# Editing a nanobody against a bacterial polyketide cyclase/dehydrase/lipid transport protein

Target, a bacterial polyketide cyclase/dehydrase/lipid transport protein: MKYSLKIIIDLPLKDTIDKMDTLENLKKWQDGLISARVISGNFGEQGAKTELKYDFGKRKITMIETILETEMPHHLIAEYRAPGVLNIQKNTFESTEDGKTVWRSENMFKFEGLGMKTLGLLMPGIFKKQSLKYMRDFKSFAESEIA

Starting nanobody binder, numbered sequentially along its chain: QVQLVESGGGLVQAGGSLRLSCAVSGRTSGIYAKGWFRQAPGKEREFVATIGWVSGRTLYADSVKGRFTISRDTAKNMVFLQMNSLKIEDTALYYCAVERVGSDPVVVGGDDYYYWGQGTQVTVSS

A model of the two together, with the target as the first chain:
């Protein structure tokens, strides 16, 4: 399953990246995130691993983020692994001519096990919808904290 | 509205070179990249090269890497494509395009919002 998203952030590129690359900020914009802990390397650097724990009420999810490739401020490729789910996410960032930031997120999902494969086939929109929500929530967080 | 005017297409023998130019005029918010796409007869339009307008970072399709070079003149708002070692397979209508994003998040389904020129024909003969 693949999809791509774009959003504009009304901040300069450096300011946008600084807010996104700050471990302490993750809980401020990611709804449901209860724990973010670096388990290997340094947060945001190539090869780094971060344990992310989410609580959505009826479902608790633990993911391992691995940074596969980074050339900041312009791109970051990360893997997100949870039971039965692998997500490869390529994030790219560019400045607009009018001094704002475009964030592009390209997502590939691989599902394993009958339960997760069934969910991916019957409800493919749930992952896309969650990604859109996080992009909007980041935009709101980033633009509100500086203003 | 953005307007795009391509030039520099033509007929060239395999192994030859051409330089495409694109003049970009008009203004809109959210423009962040400019580049080149091409469409061969009976095929879908395909990506060739793009340049981040502020960053200067370039990206190329694998089929043109090492042979084509994209560049820009930000003062004149121009984009160029230097095409070397041309092959018959490079025969296509070449479009200049600008890439932008509006204020709302969008799902990119291969339908990225672009402004397009009318295209300039490149024909490579053996």
């Amino acid at each position: 399953m693949k999809y791509s998203l774009k959003i504009i952030i009304d901040l300069p590129l450096k300011d946008t990246i600084d807010k996104m690359d700050t471990l302490e900020n993750l809980k401020k914009w990611q709804d449901g995130l209860i724990s973010a802990r670096v388990i290997s390397g340094n947060f945001g650097e190539q090869g780094a691993k971060t344990e992310l724990k989410y609580d959505f009420g009826k479902r608790k999810i633990t993911m391992i983020e691995t940074i596969l490739e980074t050339e900041m401020p312009h791109h970051l490729i990360a893997e997100y692994r949870a039971p039965g789910v692998l997500n490869i996410q390529k994030n790219t960032f560019e400045s607009t001519e009018d001094g704002k930031t475009v964030w592009r997120s390209e997502n590939m999902f691989k599902f394993e096990g009958l339960g997760m494969k069934t969910l991916g086939l019957l409800m493919p929109g749930i992952f896309k919808k969650q990604s859109l929500k996080y992009m909007r929530d980041f935009k709101s967080f980033a633009e509100s904290e500086i203003a | 509205q953005v307007q795009l005017v391509e030039s520099g297409g033509g007929l060239v023998q395999a192994g030859g070179s051409l330089r495409l130019s694109c003049a970009v005029s008009g203004r809109t918010s959210g423009i962040y990249a400019k580049g080149w796409f091409r469409q061969a007869p009976g095929k879908e339009r395909e990506f060739v090269a793009t340049i981040g307008w502020v960053s200067g970072r370039t990206l190329y399709a694998d089929s043109v890497k090492g042979r084509f070079t994209i560049s820009r003149d930000t003062a004149k708002n121009m984009v160029f494509l230097q095409m070397n070692s041309l092959k018959i397979e490079d025969t296509a209508l070449y479009y200049c395009a600008v890439e932008r994003v509006g204020s709302d998040p969008v799902v990119v389904g291969g339908d990225d919002y672009y402004y397009w020129g009318q295209g300039t024909q490149v024909t490579v003969s053996s």

The structures and binding effects described here may be plausible, but they are computed rather than measured.

## Ile31→Phe + Pro105→Val

Binder Ile31 in CDR1 touches target Glu97 and shares a backbone hydrogen bond with it, while Pro105 in CDR3 rests against target Ile7 and Arg136. How do different hydrophobic residues fare here?

Result: Predicted affinity decreases sharply, and no reliable complex emerges. Proline's ring may help shape CDR3, although either edit could be responsible. The starting design remains the running best.

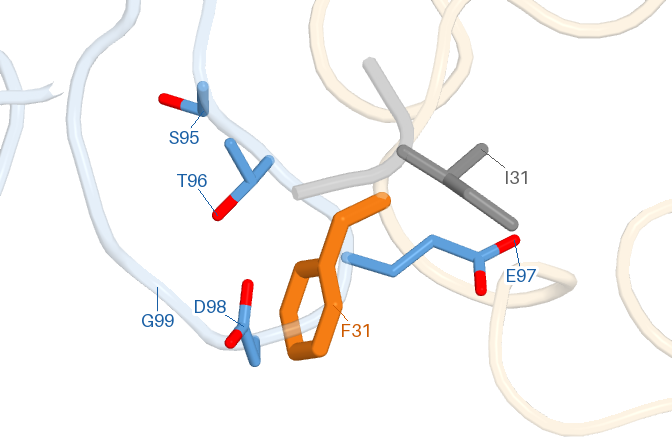
Ile31→Phe overlaid on the earlier pose near target Thr96, Glu97 and Asp98, with the old side chain gray, the new one orange and target residues blue. Throughout, dashed lines are the polar contacts of just the one model drawn; the discussion ignores those that don't recur across predictions.

## Gly30→Arg + Pro105→Asp

Binder Gly30 in CDR1 grazes target Ile8, Thr96 and Asp98, and binder Pro105 lies between the target's strand residue Ile7 and helix residue Arg136. What happens when both become charged?

Result: Computed binding goes far down, leaving the binder's placement uncertain. Aspartate may suit Ile7 poorly despite the nearby arginine, or the larger residue at 30 may lack room.

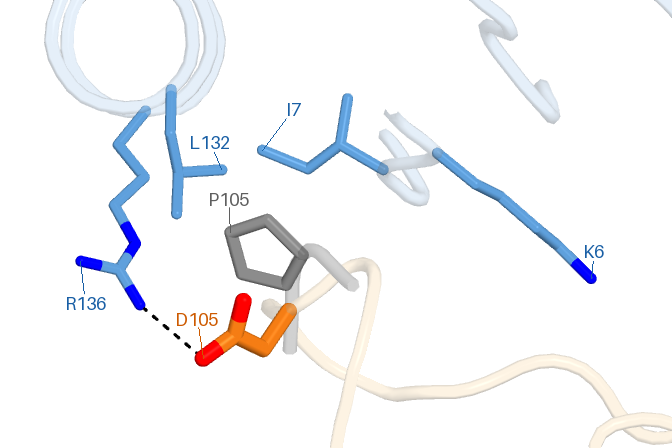
Pro105→Asp with target Lys6, Ile7, Leu132 and Arg136.

## Ile31→Phe + Gly52→Phe

Binder Ile31 leans on target Glu97, while Gly52 in CDR2 scarcely reaches target Glu94. What do two aromatic rings do?

Result: The pair is predicted to boost binding greatly and becomes the running best. Phe31 keeps both Glu97 contacts, and Phe52 lies against Glu94. Binder Gly30 gains a backbone hydrogen bond to target Asp98, though binder Tyr32 and Trp53 lose hydrogen bonds. Phe52 plausibly fills space that glycine leaves empty, but its contribution is not isolated.

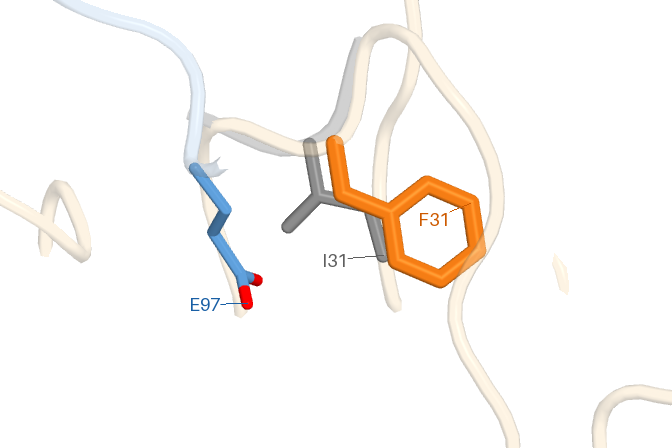
Ile31→Phe with target Glu97.

## Tyr32→Leu + Val54→Asn

Binder Tyr32 in CDR1 covers target strand residues Thr96 and Val102, and Val54 in CDR2 touches target Ser95. How do a smaller hydrophobe and an amide compare?

Result: Predicted affinity decreases. Leu32 contacts target Glu94 and Val102 but not Thr96, while Asn54 keeps Ser95 and hydrogen-bonds to the Thr96 backbone. That bond may not repay the loss of the broad aromatic ring.

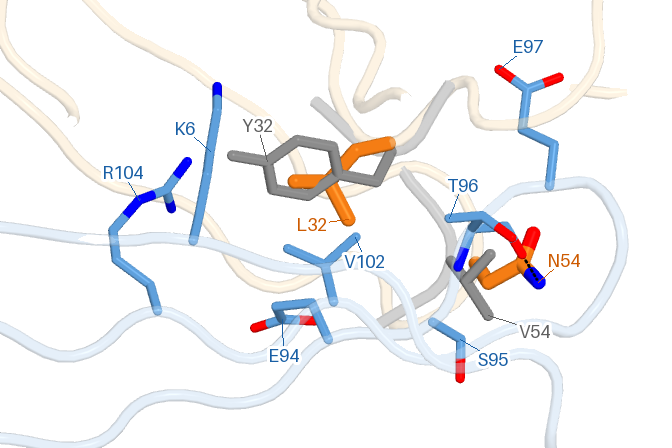
Tyr32→Leu + Val54→Asn with target Glu94, Ser95, Thr96 and Val102.

## Phe31→Lys + Phe52→His

Binder Phe31 and Phe52 sit against target Glu97 and Glu94, respectively. How do these acidic partners respond to lysine and histidine?

Result: The edits are predicted to impair binding severely, with no dependable bound arrangement. Packing against the glutamates' carbon atoms may matter more here than offering them polar partners.

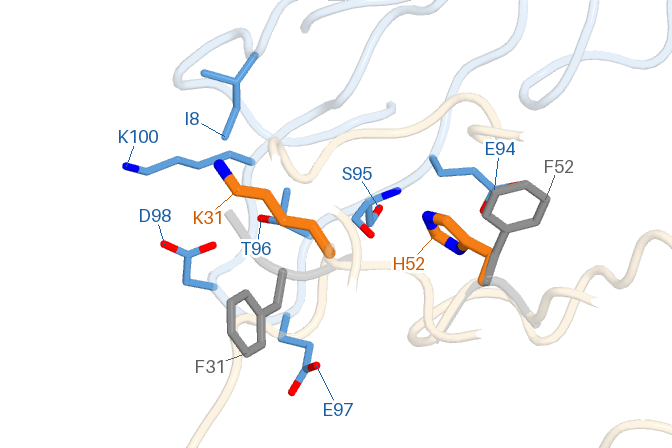
Phe31→Lys + Phe52→His overlaid on the earlier pose near target Glu94 and Glu97.

## Lys34→Leu + Ser103→Asp

Binder Lys34 in CDR1 forms a salt bridge with target Glu97, and Ser103 in CDR3 brushes target Ile7, Ile8 and Lys139. What follows from removing one charge and adding another?

Result: Computed binding goes up, making this the running best. Leu34 has no lasting target contact, but Asp103 forms a salt bridge with Lys139 on the helix. The backbones of binder Arg100 and Gly102 gain hydrogen bonds to target Lys6 and Ile8, and binder Pro105 reaches target Met135. A better-seated CDR3 may outweigh the lost bridge.

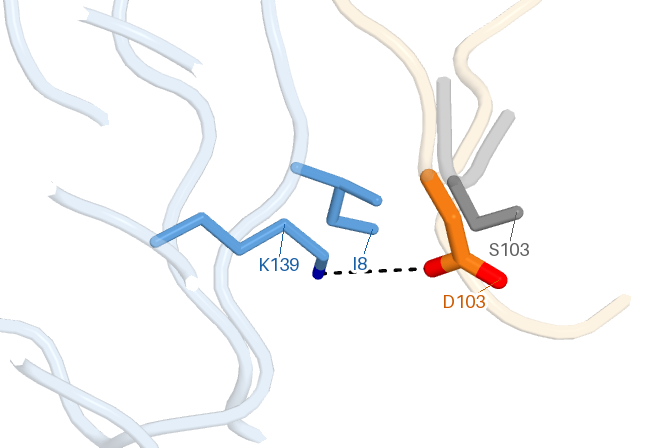
Ser103→Asp with target Ile8 and Lys139.

## Ser29→Val + Ser55→Asn

Binder Ser29 in CDR1 hydrogen-bonds to target Asp98 and Lys100, as Ser55 in CDR2 does to target Glu94. What is the effect of replacing both hydroxyls?

Result: Predicted affinity decreases steeply, and the complex cannot be modelled with confidence. Valine's side chain cannot hydrogen-bond and asparagine reaches farther than serine, so either could disrupt these polar contacts.

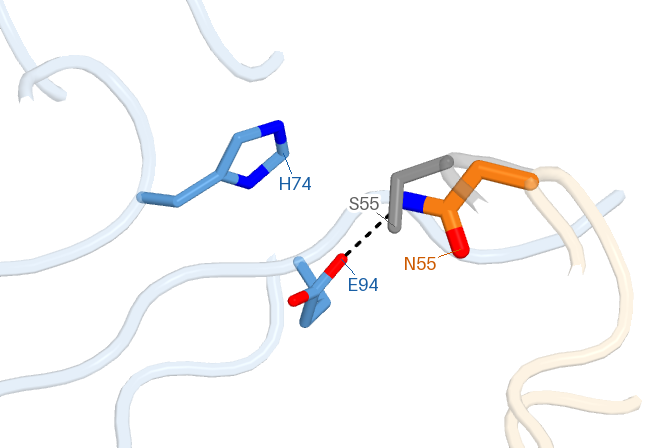
Ser55→Asn with target His74 and Glu94.

## Arg27→Ile + Tyr32→Arg

In the binder's CDR1, Arg27 makes a salt bridge with target Glu97, and Tyr32 rests on target Thr96 and Val102. What if the arginine sits at 32 instead?

Result: This variant is predicted to diminish binding greatly and has no trustworthy pose. It probably sacrifices a salt bridge while placing charge against nonpolar Val102.

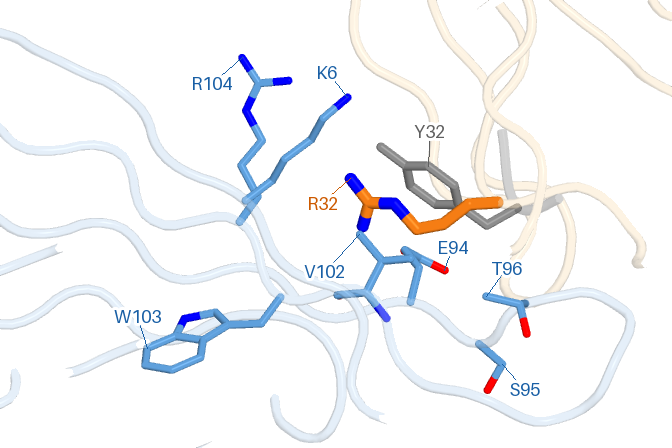
Tyr32→Arg overlaid on the earlier pose near target Lys6, Thr96, Val102 and Arg104.

## Glu99→Gly + Tyr113→Asp

In the binder's CDR3, Glu99 forms a salt bridge with target Lys6, which Tyr113 only skims. How does relocating the acid affect binding?

Result: Computed binding goes down sharply, without a reliable placement. Asp113 may be poorly positioned to take over the bridge, and glycine may loosen the loop.

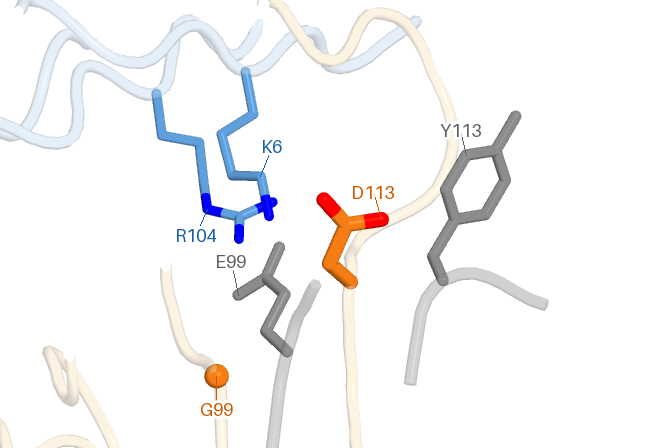
Glu99→Gly + Tyr113→Asp with target Lys6 and Arg104.

## Ser29→Arg + Gly102→Ser

Binder Ser29 hydrogen-bonds to target Asp98 and Lys100, while Gly102 in CDR3 pairs its backbone with target Ile8. What comes of enlarging both?

Result: Predicted affinity increases, and the variant becomes the running best. Arg29 lies along Ile8 and forms a salt bridge with target Asp10, while Ser102 preserves the backbone bond. Binder Trp53 regains its hydrogen bond to target Glu97. These gains seem to outweigh two like-charge approaches: Arg29 to target Lys139, and binder Asp103 to target Asp10.

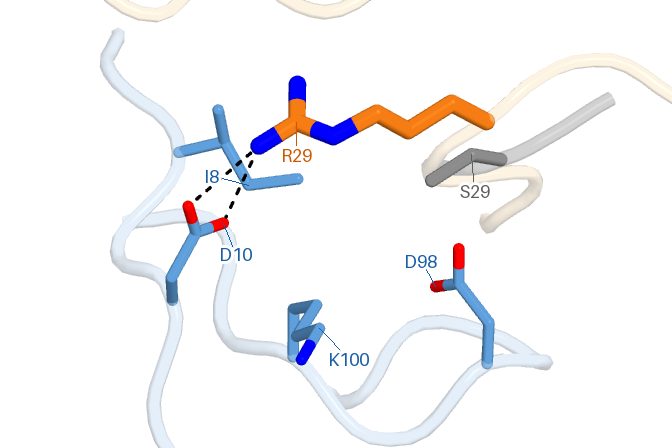
Ser29→Arg with target Ile8, Asp10, Asp98 and Lys100.

## Tyr32→Ile + Asp103→Thr

Binder Tyr32 covers target Thr96 and Val102, and binder Asp103 pairs with target Lys139 while lying near target Asp10. How do neutral, branched replacements fare?

Result: They are predicted to impair binding heavily, and no convincing complex forms. Any relief of repulsion from Asp10 is probably small beside losing both the ring and the salt bridge.

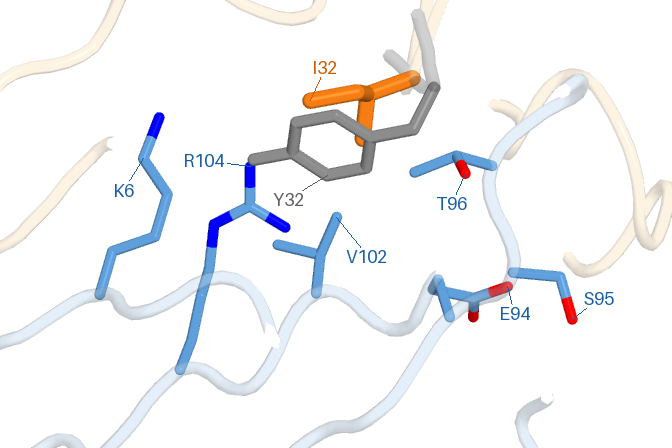
Tyr32→Ile with target Glu94, Thr96 and Val102.

## Phe31→Ile + Phe52→Tyr

Binder Phe31 meets target Glu97 through packing and a backbone bond, and binder Phe52 abuts target Glu94. What if isoleucine returns at 31 and the ring at 52 gains a hydroxyl?

Result: Computed binding goes far down. The binder shifts, with Tyr52 still on Glu94 but Ile31 hardly reaching Glu97, and binder Arg27 and Arg29 lose their salt bridges. Since isoleucine makes the backbone bond in the starting design, its loss here may reflect the overall shift.

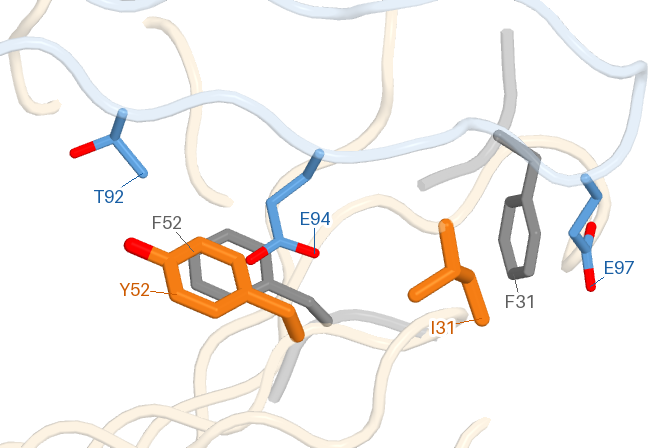
Phe31→Ile + Phe52→Tyr with target Thr92, Glu94 and Glu97.

## Tyr32→Val + Val106→Pro

Binder Tyr32 contacts target Thr96 and Val102, while Val106 in CDR3 touches target Lys6 and pairs with its backbone. What do valine and proline change?

Result: Predicted affinity decreases greatly. Val32 retains only Val102, Pro106 makes no stable contact, and the binder moves. Its Arg27 loses target Glu97, and its Arg29 trades target Asp10 for Asp98. Proline lacks a backbone NH, which likely disrupts pairing with the target strand.

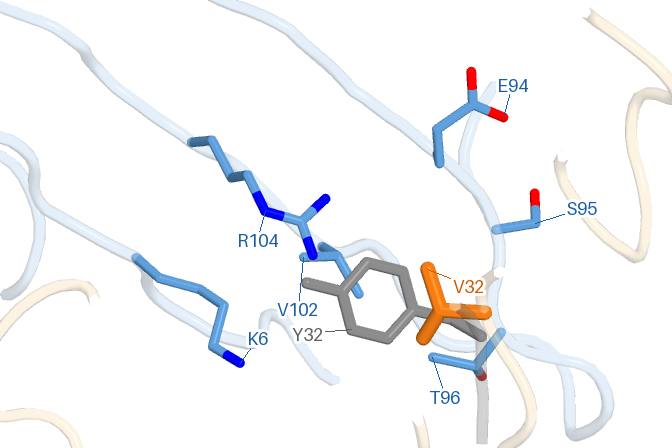
Tyr32→Val with target Lys6, Thr96 and Val102.

## Tyr32→Lys + Val108→Ile

Binder Tyr32 sits on target Thr96 and Val102. Val108 in CDR3 bonds to the backbone of target Ser4 and nestles against Ser4, Leu5 and Lys6. What do a new charge and an extra carbon bring?

Result: The pair is predicted to diminish binding drastically, leaving the pose unresolved. Lysine probably replaces the ring's packing poorly, and the effect of the milder Ile108 edit cannot be separated.

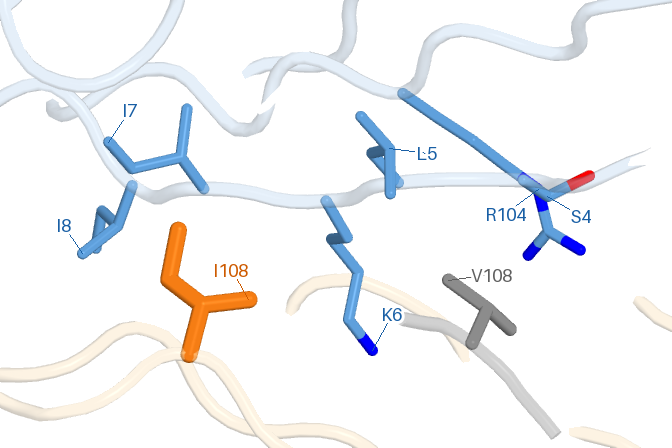
Val108→Ile overlaid on the earlier pose near target Ser4, Leu5 and Lys6.

## Arg29→Lys + Gly30→Ser

Binder Arg29 touches target Ile8 and bridges to Asp10, while binder Gly30 bonds through its backbone to target Asp98. How do these charge-preserving edits fare?

Result: Computed binding goes down. Lys29 loses both partners and merely grazes target Lys100, while Ser30 touches target Thr96 and hydrogen-bonds to Asp98. Arginine's reach and flat, charged tip may matter beyond charge alone.

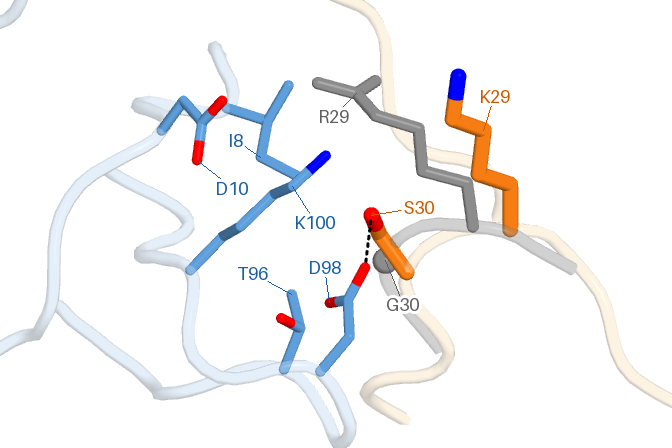
Arg29→Lys + Gly30→Ser with target Ile8, Asp10, Thr96, Asp98 and Lys100.

## Tyr32→Asn + Asp103→Gln

Binder Tyr32 spans target Thr96 and Val102, and binder Asp103 bridges to target Lys139 close to Asp10. What happens with an amide at each position?

Result: The variant is predicted to impair binding severely. Gln103 touches target Ile8 and hydrogen-bonds to Asp10 and Lys139, but Asn32 keeps only Val102, and binder Arg29 loses its bridge to Asp10. The new hydrogen bonds apparently cannot replace two salt bridges and the ring's packing.

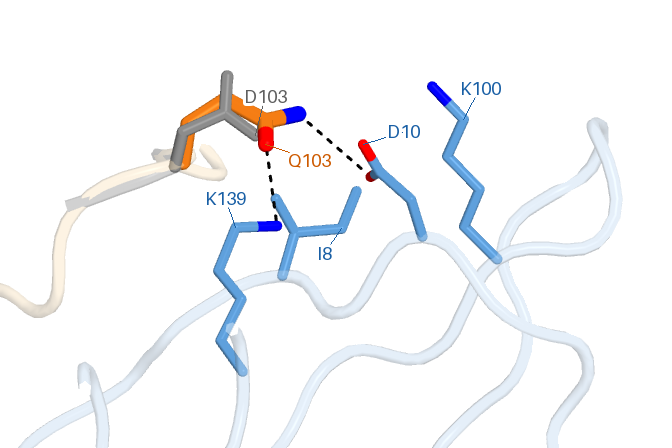
Asp103→Gln with target Ile8, Asp10, Lys100 and Lys139.

## What this target wants from a binder

The overall best design carries Ser29→Arg + Ile31→Phe + Lys34→Leu + Gly52→Phe + Gly102→Ser + Ser103→Asp. Its interface is modelled with confidence, and its predicted affinity is far above the starting design's.

Final binder: QVQLVESGGGLVQAGGSLRLSCAVSGRTRGFYALGWFRQAPGKEREFVATIFWVSGRTLYADSVKGRFTISRDTAKNMVFLQMNSLKIEDTALYYCAVERVSDDPVVVGGDDYYYWGQGTQVTVSS

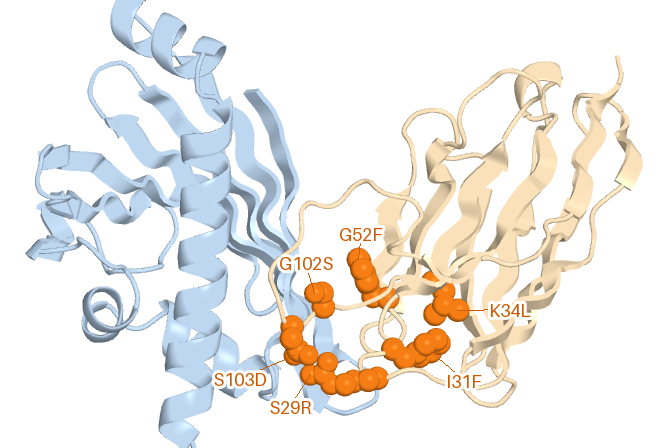
The whole final complex, with the target pale blue, the binder pale orange and side chains that differ from the start as orange spheres.

The predictions favor a CDR3 whose backbone pairs with the target strand: binder Ser102, Val106 and Val108 with target Ile8, Lys6 and Ser4. Alongside it, they favor binder Pro105 against the helix, and acids at binder positions 99 and 103 facing target Lys6 and Lys139.

In CDR1 and CDR2, they favor aromatic packing, with Phe31 on target Glu97, Tyr32 on target Thr96 and Val102, and Phe52 on target Glu94. Binder Arg27 and Arg29 supply salt bridges to target loop residues Glu97 and Asp10, and binder Ser55 offers Glu94 a small hydroxyl.

The predictions argue against replacing binder Tyr32 or Pro105, putting proline at 106, or removing the acids at 99 and 103. Even conservative swaps at 29, 52 and 108 deserve caution. Because every variant carries two edits, these single-position preferences remain inferences.